Edits to a nanobody directed at a putative ester cyclase from Sphingomonas

The surface covered by the nanobody, on a putative ester cyclase from Sphingomonas, comprised a helical face near the N-terminus, the edge of a neighbouring strand and adjoining loops. It mixed acidic side chains with aliphatic and aromatic ones. All structures and binding calls described here were predicted by computer, and none was measured.

Target sequence: MNLEITYHAYLDYLNSKDLAQLERFVAENVIHNGQSVGLEGYRKMIADDQSDIPDLRFTAELLIADVSNIAARLRFDCHPKRRFRDIDVNGRRVIFHENVFYRFANGKIQEVWSVMDKAEIEKNVAAV

Starting binder sequence: QVQLQESGGGLVQAGGSLRLSCAASGSTSNIITTGWYRQAPGKEREFVATITANGLTFYADSVKGRFTISRDNAKNTVYLQMNSLKPEDTAVYYCAVQGRVPSVPGRYGEYWGQGTQVTVSS

This is the structural model for those sequences.
Amino acid sequence: MNLEITYHAYLDYLNSKDLAQLERFVAENVIHNGQSVGLEGYRKMIADDQSDIPDLRFTAELLIADVSNIAARLRFDCHPKRRFRDIDVNGRRVIFHENVFYRFANGKIQEVWSVMDKAEIEKNVAAV
Amino acid sequence: QVQLQESGGGLVQAGGSLRLSCAASGSTSNIITTGWYRQAPGKEREFVATITANGLTFYADSVKGRFTISRDNAKNTVYLQMNSLKPEDTAVYYCAVQGRVPSVPGRYGEYWGQGTQVTVSS
């Protein structure tokens, strides 16, 4: 399995806004930032972000892959409708990044370490 | 750097078929995924289908079973076969590519075509 291709397929899938097939990409017992959230917890996290950001789109700006790991810098350019990550955005345009590491097992996302750059969101909101 | 040209749009009666083409040029060996998206007037852009460089395909629920995405590697062209078309399929259809930036390892770019109109009359 080429993780570069698999990960881009995953991002395209997320951008489809259809979360019913998430088990194709994510392990049942997935761990996110040290929490055993499981597939349903992971699905809810994404669904909540999609609800907060109607034009949410995952774009990989930088990606490094080895046989079992992905490191990605994701870029977002979007209009969260109200609050996002405790910031009142209220429909303003924000550009921000998420830096994330994934460990894959059996071709699926098994563990995720994610840091979202909230300061970029705060800066965009303050500039307007 | 990838340039994309869509073609094959037009006017068709409900229940009919169209085949869209997305011809790619430039750094085509660096393409990772090719997708089709659509935008109806006053609506947000919507995912339709994607095909990966190794042939995996994914479809939006609204088109699954009616639309088929495929690739002809010799022509660097991705097709969207649209069958059993409905008036709600009316939109401008765009193809988009995620591709490696040749000069910067680990960097990716997103490249879009200019779109082709599909109109489905009832």
């Amino acid at each position: 399995m080429n993780l570069e291709i698999t990960y881009h397929a995953y991002l395209d899938y997320l951008n489809s806004k259809d979360l019913a097939q998430l088990e194709r990409f994510v392990a049942e017992n997935v761990i996110h930032n040290g929490q055993s959230v499981g597939l349903e917890g992971y699905r809810k996290m994404i669904a909540d972000d999609q609800s907060d950001i109607p034009d949410l789109r995952f774009t990989a700006e930088l990606l490094i892959a080895d046989v079992s790991n992905i490191a990605a810098r994701l870029r977002f350019d979007c209009h969260p409708k109200r609050r996002f990550r405790d910031i009142d955005v209220n429909g303003r345009r924000v550009i921000f990044h998420e830096n994330v590491f994934y460990r894959f097992a059996n071709g699926k996302i098994q563990e995720v370490w994610s840091v979202m750059d909230k300061a970029e969101i705060e800066k965009n909101v303050a500039a307007v | 750097q990838v340039q994309l040209q869509e073609s094959g749009g037009g006017l068709v009666q409900a229940g009919g078929s169209l085949r869209l083409s997305c011809a790619a040029s430039g750094s085509t060996s660096n393409i990772i995924t090719t997708g089709w998206y659509r935008q109806a007037p006053g609506k947000e852009r919507e995912f339709v289908a994607t095909i990966t460089a190794n042939g995996l395909t994914f479809y939006a629920d609204s088109v699954k079973g009616r639309f088929t995405i495929s690739r002809d590697n010799a022509k660097n062209t991705v097709y969207l076969q649209m069958n059993s078309l409905k008036p709600e399929d009316t939109a401008v259809y765009y193809c988009a590519v995620q591709g490696r930036v040749p000069s910067v390892p680990g960097r990716y770019g997103e490249y879009w075509g200019q779109g082709t109109q599909v109109t489905v009359s009832s």

Residues were numbered sequentially along each chain, not by an antibody scheme. In the starting model, the binder's CDR1 and CDR2 lay against the helical face, including target I5, H8 and D12, while CDR3 reached target E4 and followed the strand from E61 to L63. Each mutant was made from and compared with the reference, the best design up to that point. Edits always denote binder residues.

The predicted binding call for A53P/F58K, both in CDR2, was a large loss. A53 had only grazed target I5, whereas F58 had rested against target A9, R24 and F25. The mutant gave no reliable pose, so its contacts could not be read. Proline may have strained the loop, or lysine may have suited the largely nonpolar patch poorly, but the two effects could not be separated. The starting design remained the reference.

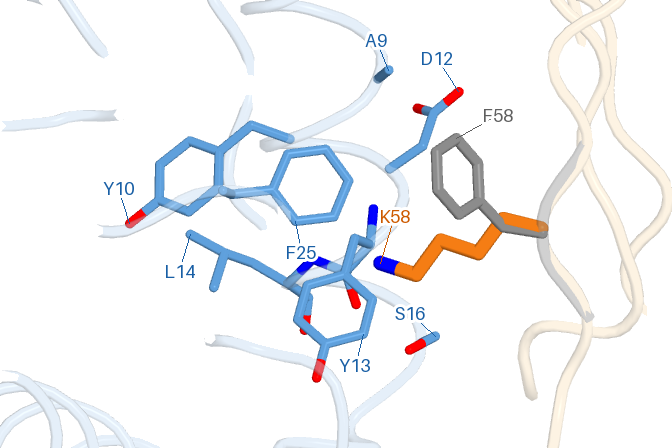
F58K, laid onto the earlier design's pose near target A9, Y13 and F25, with the old side chain gray, the new one orange and target residues blue. Only one of the repeated predictions is pictured each time, with dashes for its possible hydrogen bonds; the text counts only contacts that most of the models share.

In the Y108L mutant, the modelled interaction with the target was preserved. This CDR3 tyrosine had hydrogen-bonded to target E4 and lain against E4, H8 and L63. Leucine instead met target A60, E61 and L63, keeping the backbone hydrogen bond to E61. Elsewhere, binder T33 lost its hydrogen bond to target D12, while binder Y37 and K64 gained polar links to target R57 and D18. These changes may have balanced out, and the edit was not kept.

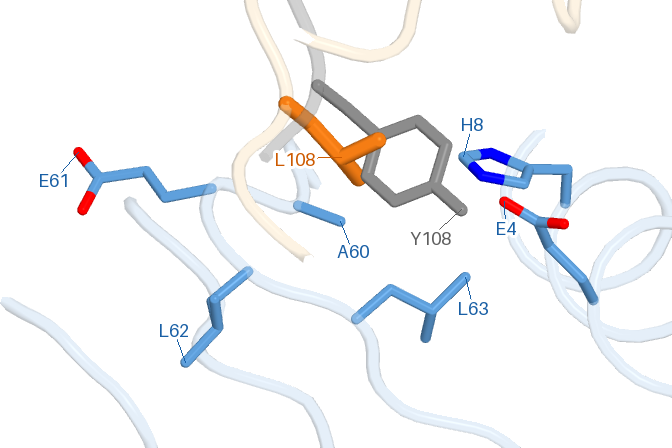
Y108L beside target E4, H8, A60, E61 and L63.

The binder was next altered by Q98A in CDR3, and its predicted grip stayed about as it was. Glutamine had merely brushed target H8, D12 and R57, and alanine made no lasting contact. The glutamine therefore seemed to contribute little, and the reference was unchanged.

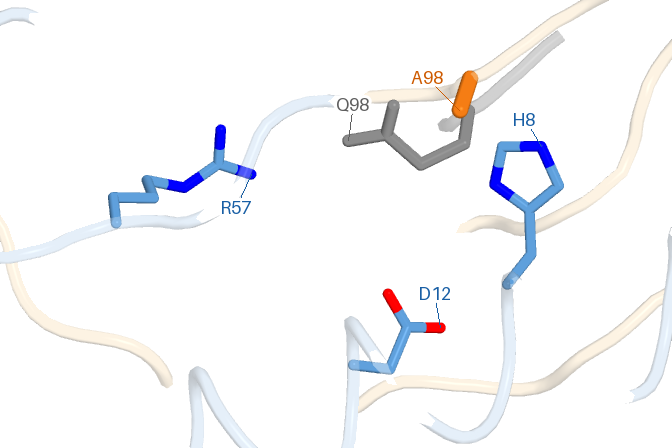
Q98A near target H8, D12 and R57.

With R100Q present in CDR3, the binder's hold was predicted to loosen. Arginine had formed a salt bridge with target E4, which neutral glutamine could not replace, and binder I32 and Y108 also stopped packing against E4. The positive charge probably helped secure this end of the helix. R100 was retained.

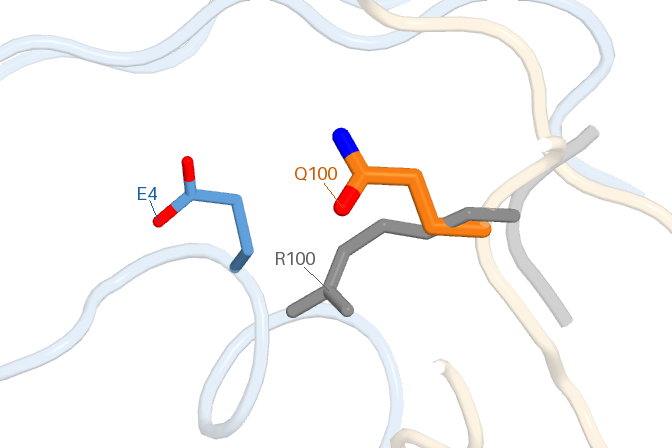
R100Q opposite target E4.

The computed call for N54G/E110Y was a loss. In CDR2, glycine kept only a trace of the contact that N54 had made with target I5. In CDR3, tyrosine gave up the salt bridge between E110 and target R57, instead lying against target T59 and hydrogen-bonding to the backbone of A60. Binder R107 also lost its packing with target L62. The new contacts apparently did not repay the old, although neither edit could be blamed alone, and both were dropped.

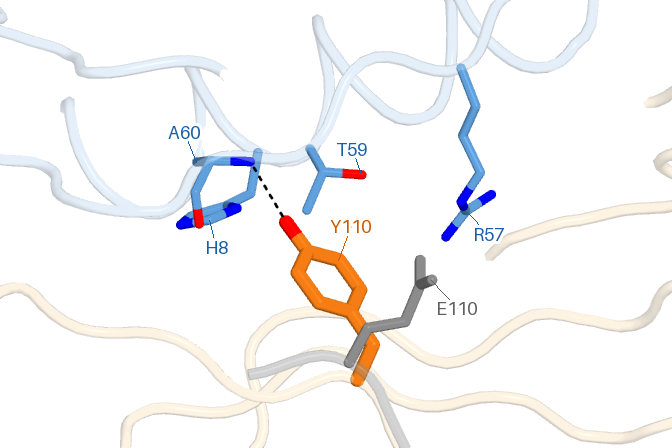
E110Y among target H8, R57, T59 and A60.

In the A53V/R107F mutant, the predicted interaction was strengthened. Valine in CDR2 settled against target I5, which alanine had scarcely reached. Phenylalanine in CDR3 kept the arginine's contact with target L62 but lost its hydrogen bond to the E61 backbone. Both edits put nonpolar side chains against aliphatic target residues, a plausible source of the gain, though their shares were unknown. This mutant became the reference.

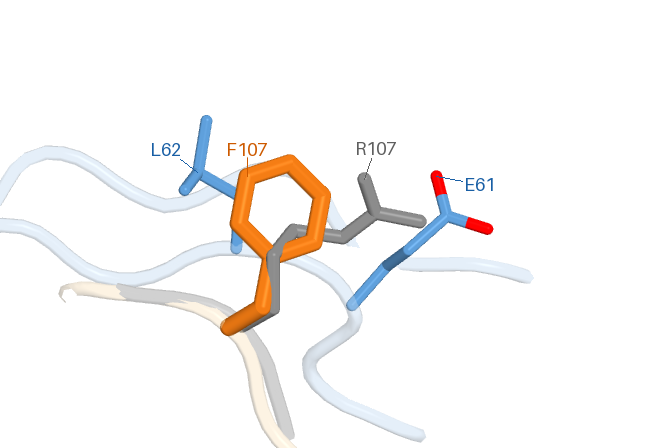
R107F beside target E61 and L62.

The new reference was altered by I32F/F58W, and its computed grip was greatly loosened. I32 in CDR1 had fitted against target E4, I5 and H8, and F58 against target Y13, R24 and F25. No dependable pose emerged for the mutant. Larger rings may have crowded the helical face, but this pair alone could not show which mattered. Neither edit was kept.

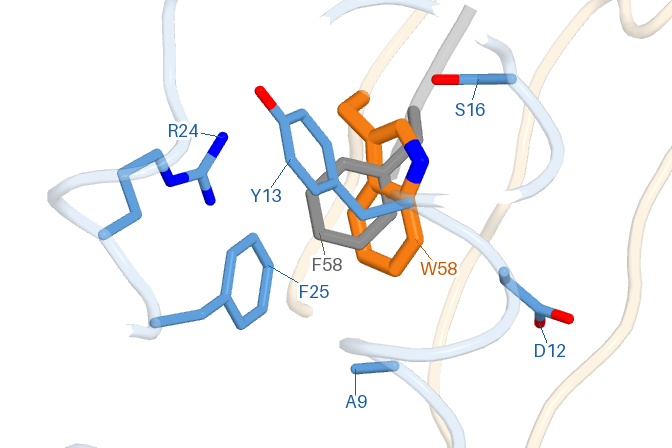
F58W near target Y13, R24 and F25.

With N54R present, the binder's hold was predicted to stay much the same. Arginine lay against target I5, which the asparagine in this reference only skimmed. However, binder I32 lost contact with target E4, and binder F58 with target R24. The added contact brought no evident net benefit, so N54 stayed.

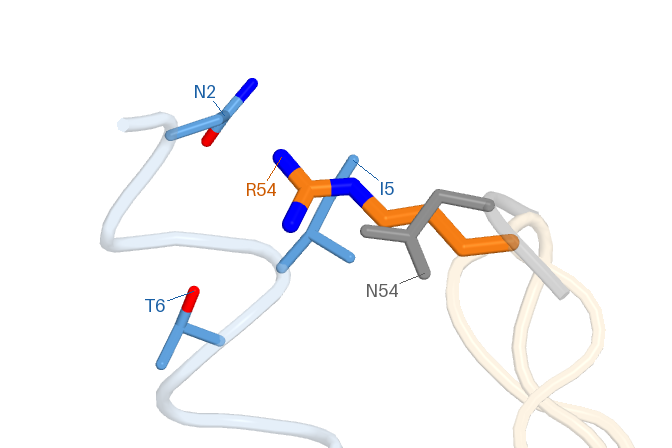
N54R near target N2, I5 and T6.

The predicted call for T33S in CDR1 was a gain. Threonine had pressed against target H8 and D12 and hydrogen-bonded to D12, whereas serine kept only the hydrogen bond. Binder F58 meanwhile exchanged contact with target R24 for contact with D12. Removing the methyl group may have eased the fit against the helix while sparing the hydroxyl that the aspartate accepted. The mutant became the reference.

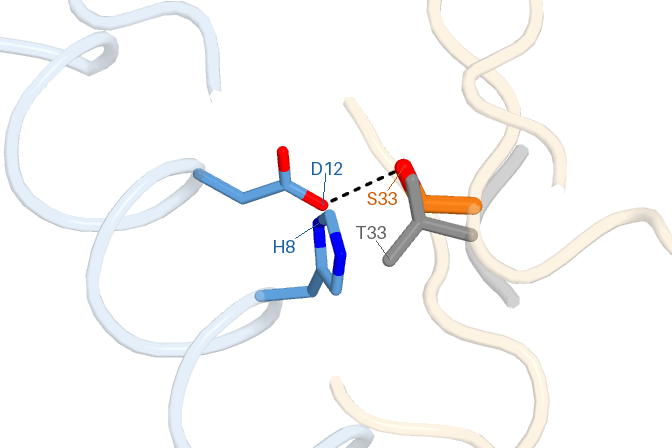
T33S facing target H8 and D12.

In the F58W single mutant, the modelled interaction was greatly weakened. Phenylalanine had met target D12, Y13 and F25, and tryptophan still met D12 and Y13 but no longer F25. The bulkier indole probably could not sit as the phenyl ring did, which might also have accounted for the result with I32F/F58W. F58 was retained.

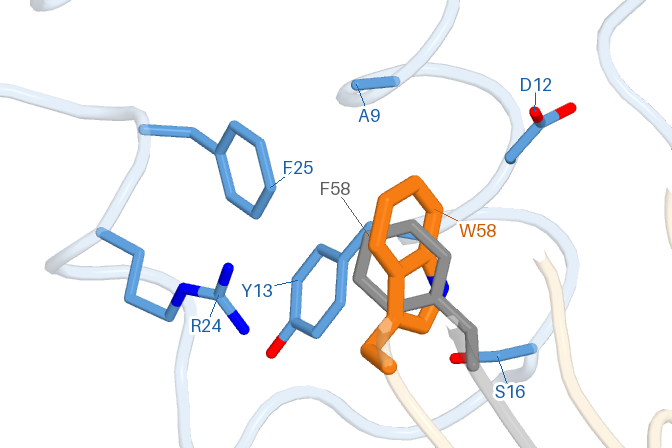
F58W against target D12, Y13 and F25.

The binder was then altered by Q98K, which left its predicted grip essentially as it was. Glutamine had been only marginally in touch with target R57 and T59. Lysine lay against target H8, hydrogen-bonded to it and formed a salt bridge with D12. The cost of desolvating these charges may have offset the new bonds. Like alanine, lysine offered no advantage here and was not adopted.

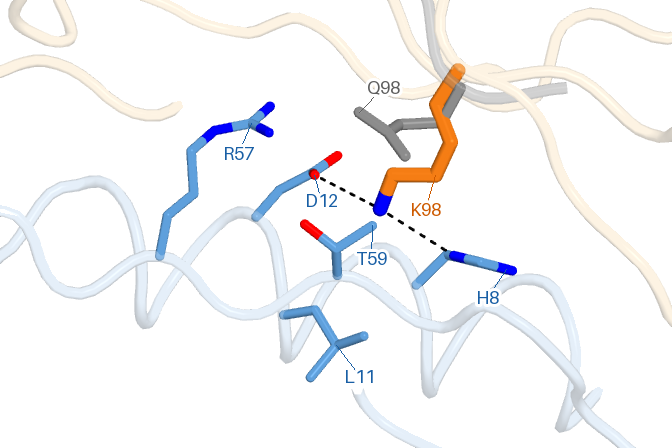
Q98K near target H8, D12, R57 and T59.

With Y108S present, the binder's hold was predicted to loosen sharply. Serine kept the backbone hydrogen bond to target E61 but lost the tyrosine's hydrogen bond to E4 and its packing with E4, H8 and L63. Since leucine had been tolerated in the starting design, the position seemed to need hydrophobic bulk between helix and strand more than the phenolic hydroxyl. Y108 stayed.

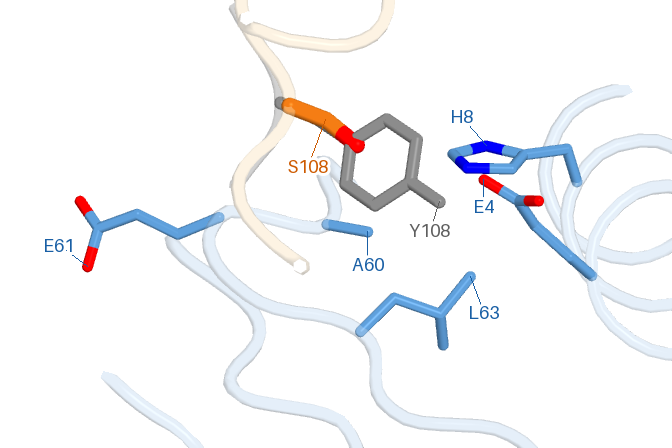
Y108S between target E4, H8, E61 and L63.

The computed call for T52N in CDR2 was a gain. Threonine had rested on target A9, whereas asparagine came only lightly into contact with target I5, A9 and D12. Framework residue F47 of the binder gained contact with target N15, and binder N54 lost contact with target I5. These contacts did not clearly explain the improvement. The mutant became the reference.

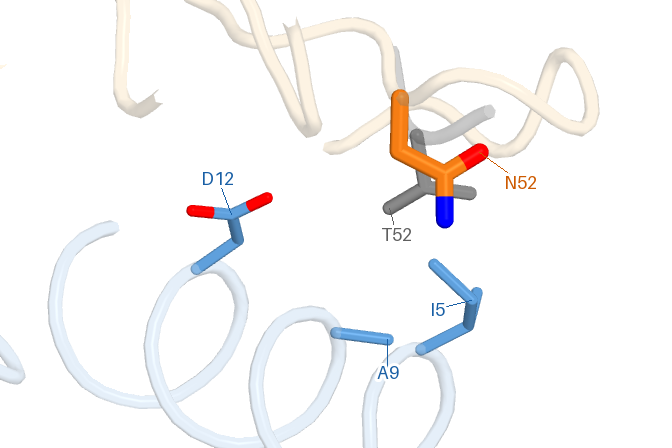
T52N near target I5, A9 and D12.

In the L56V mutant, the predicted interaction was preserved. This CDR2 leucine had only brushed target A9 and R24, and the shorter valine made no persistent contact, while binder F58 came to rest on A9. The side chain seemed peripheral to the interface, and the edit was not carried forward.

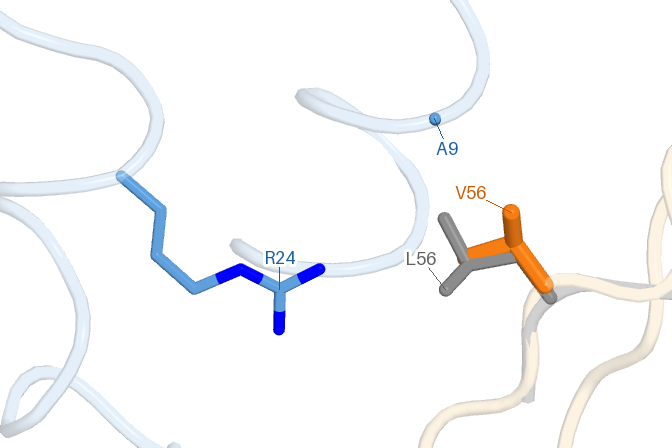
L56V near target A9 and R24.

The binder was altered by F107Y, and its modelled grip was largely unchanged. Both rings lay against target L62, and the added hydroxyl gained no hydrogen bond to the target. Binder T50 lost its packing with target D12, without evident cost. Either aromatic residue appeared to serve, and F107 was kept.

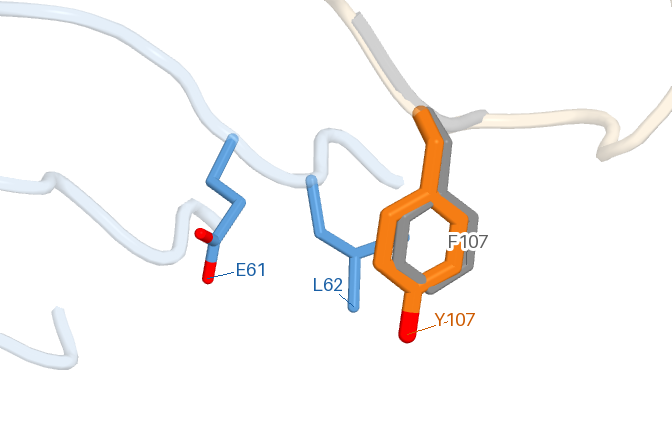
F107Y beside target E61 and L62.

With V101I/S103G present in CDR3, the binder's hold was predicted to remain about the same. Neither position made lasting contact with the target before or after editing, which probably explained the indifference. The reference stood.

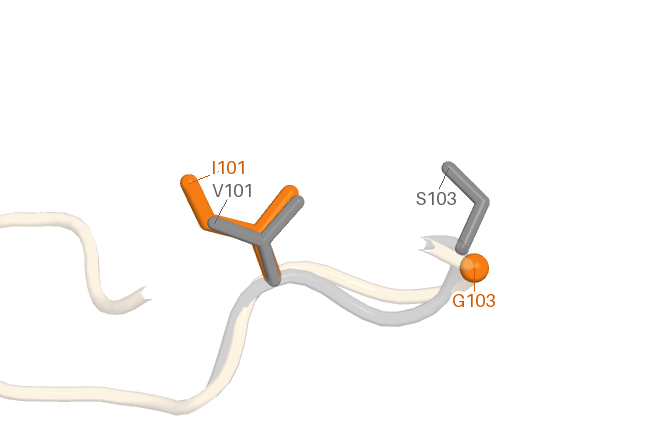
V101I/S103G, with no target residue close enough to be drawn.

The predicted call for Y59S in CDR2 was no appreciable change. Tyrosine had grazed target S16, and serine had no stable contact. Unlike the adjacent F58, this ring seemed to add little to the interface. The edit was not adopted.

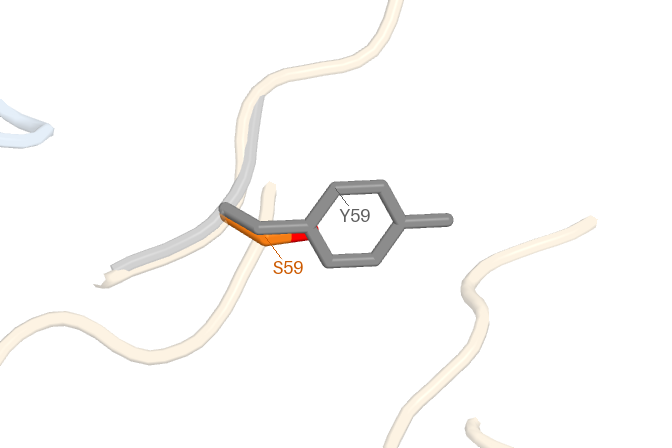
Y59S, with no target residue close enough to be drawn.

In the L56G/R100S mutant, the computed interaction was greatly weakened. L56 had been at the fringe of target A9 and R24, and R100 had been salt-bridged to target E4. The mutant could not be placed with confidence. Loss of the charge pair would agree with R100Q, but glycine may also have made CDR2 too flexible, and the edits were not tested separately. Both were discarded.

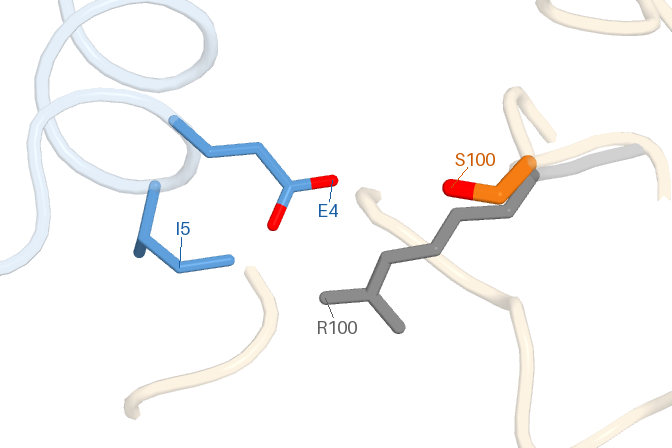
R100S, laid onto the earlier design's pose near target E4 and I5.

The best design overall carried T33S/T52N/A53V/R107F. It was predicted to bind far better than the starting design, and its interface was modelled with confidence.

Final binder sequence: QVQLQESGGGLVQAGGSLRLSCAASGSTSNIISTGWYRQAPGKEREFVATINVNGLTFYADSVKGRFTISRDNAKNTVYLQMNSLKPEDTAVYYCAVQGRVPSVPGFYGEYWGQGTQVTVSS

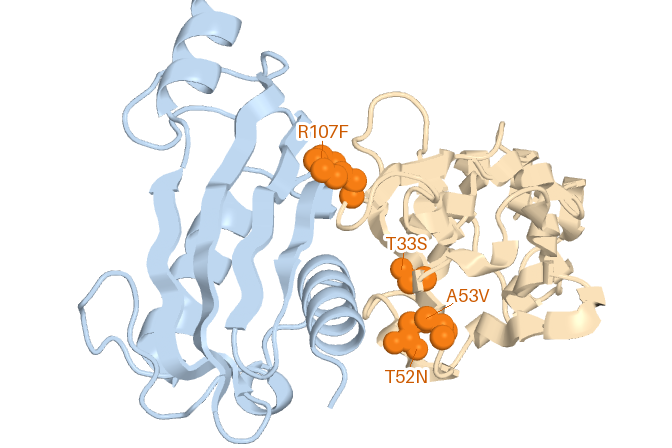
The whole final complex, with the target pale blue, the binder pale orange and side chains that differ from the start shown as orange spheres.

Taken together, the predictions favored a close fit to the helical face, anchored by CDR3 along the strand. The best-supported binder positions were F58, a phenyl ring against target Y13 and F25; R100, a positive charge opposite target E4; and position 108, a large hydrophobic side chain, tyrosine or leucine, beside target L63. Serine at 33, offering a hydroxyl to target D12, and asparagine at 52 were each preferred to threonine. Valine at 53 against target I5 and an aromatic ring at 107 against target L62 were favored as a pair. The final model also held binder I32 against target I5 and H8, binder E110 in a salt bridge with target R57, and backbone hydrogen bonds from binder G106 and Y108 to target L63 and E61, although none of these was tested in isolation.

The predictions argued against enlarging F58 to tryptophan, shrinking Y108 to serine or removing the charge of R100. Glycine or proline in CDR2 appeared only in unfavorable pairs and remained suspect. Arginine at 54, alanine or lysine at 98, valine at 56 and the edits at 59, 101 and 103 made little predicted difference, even where they added contacts.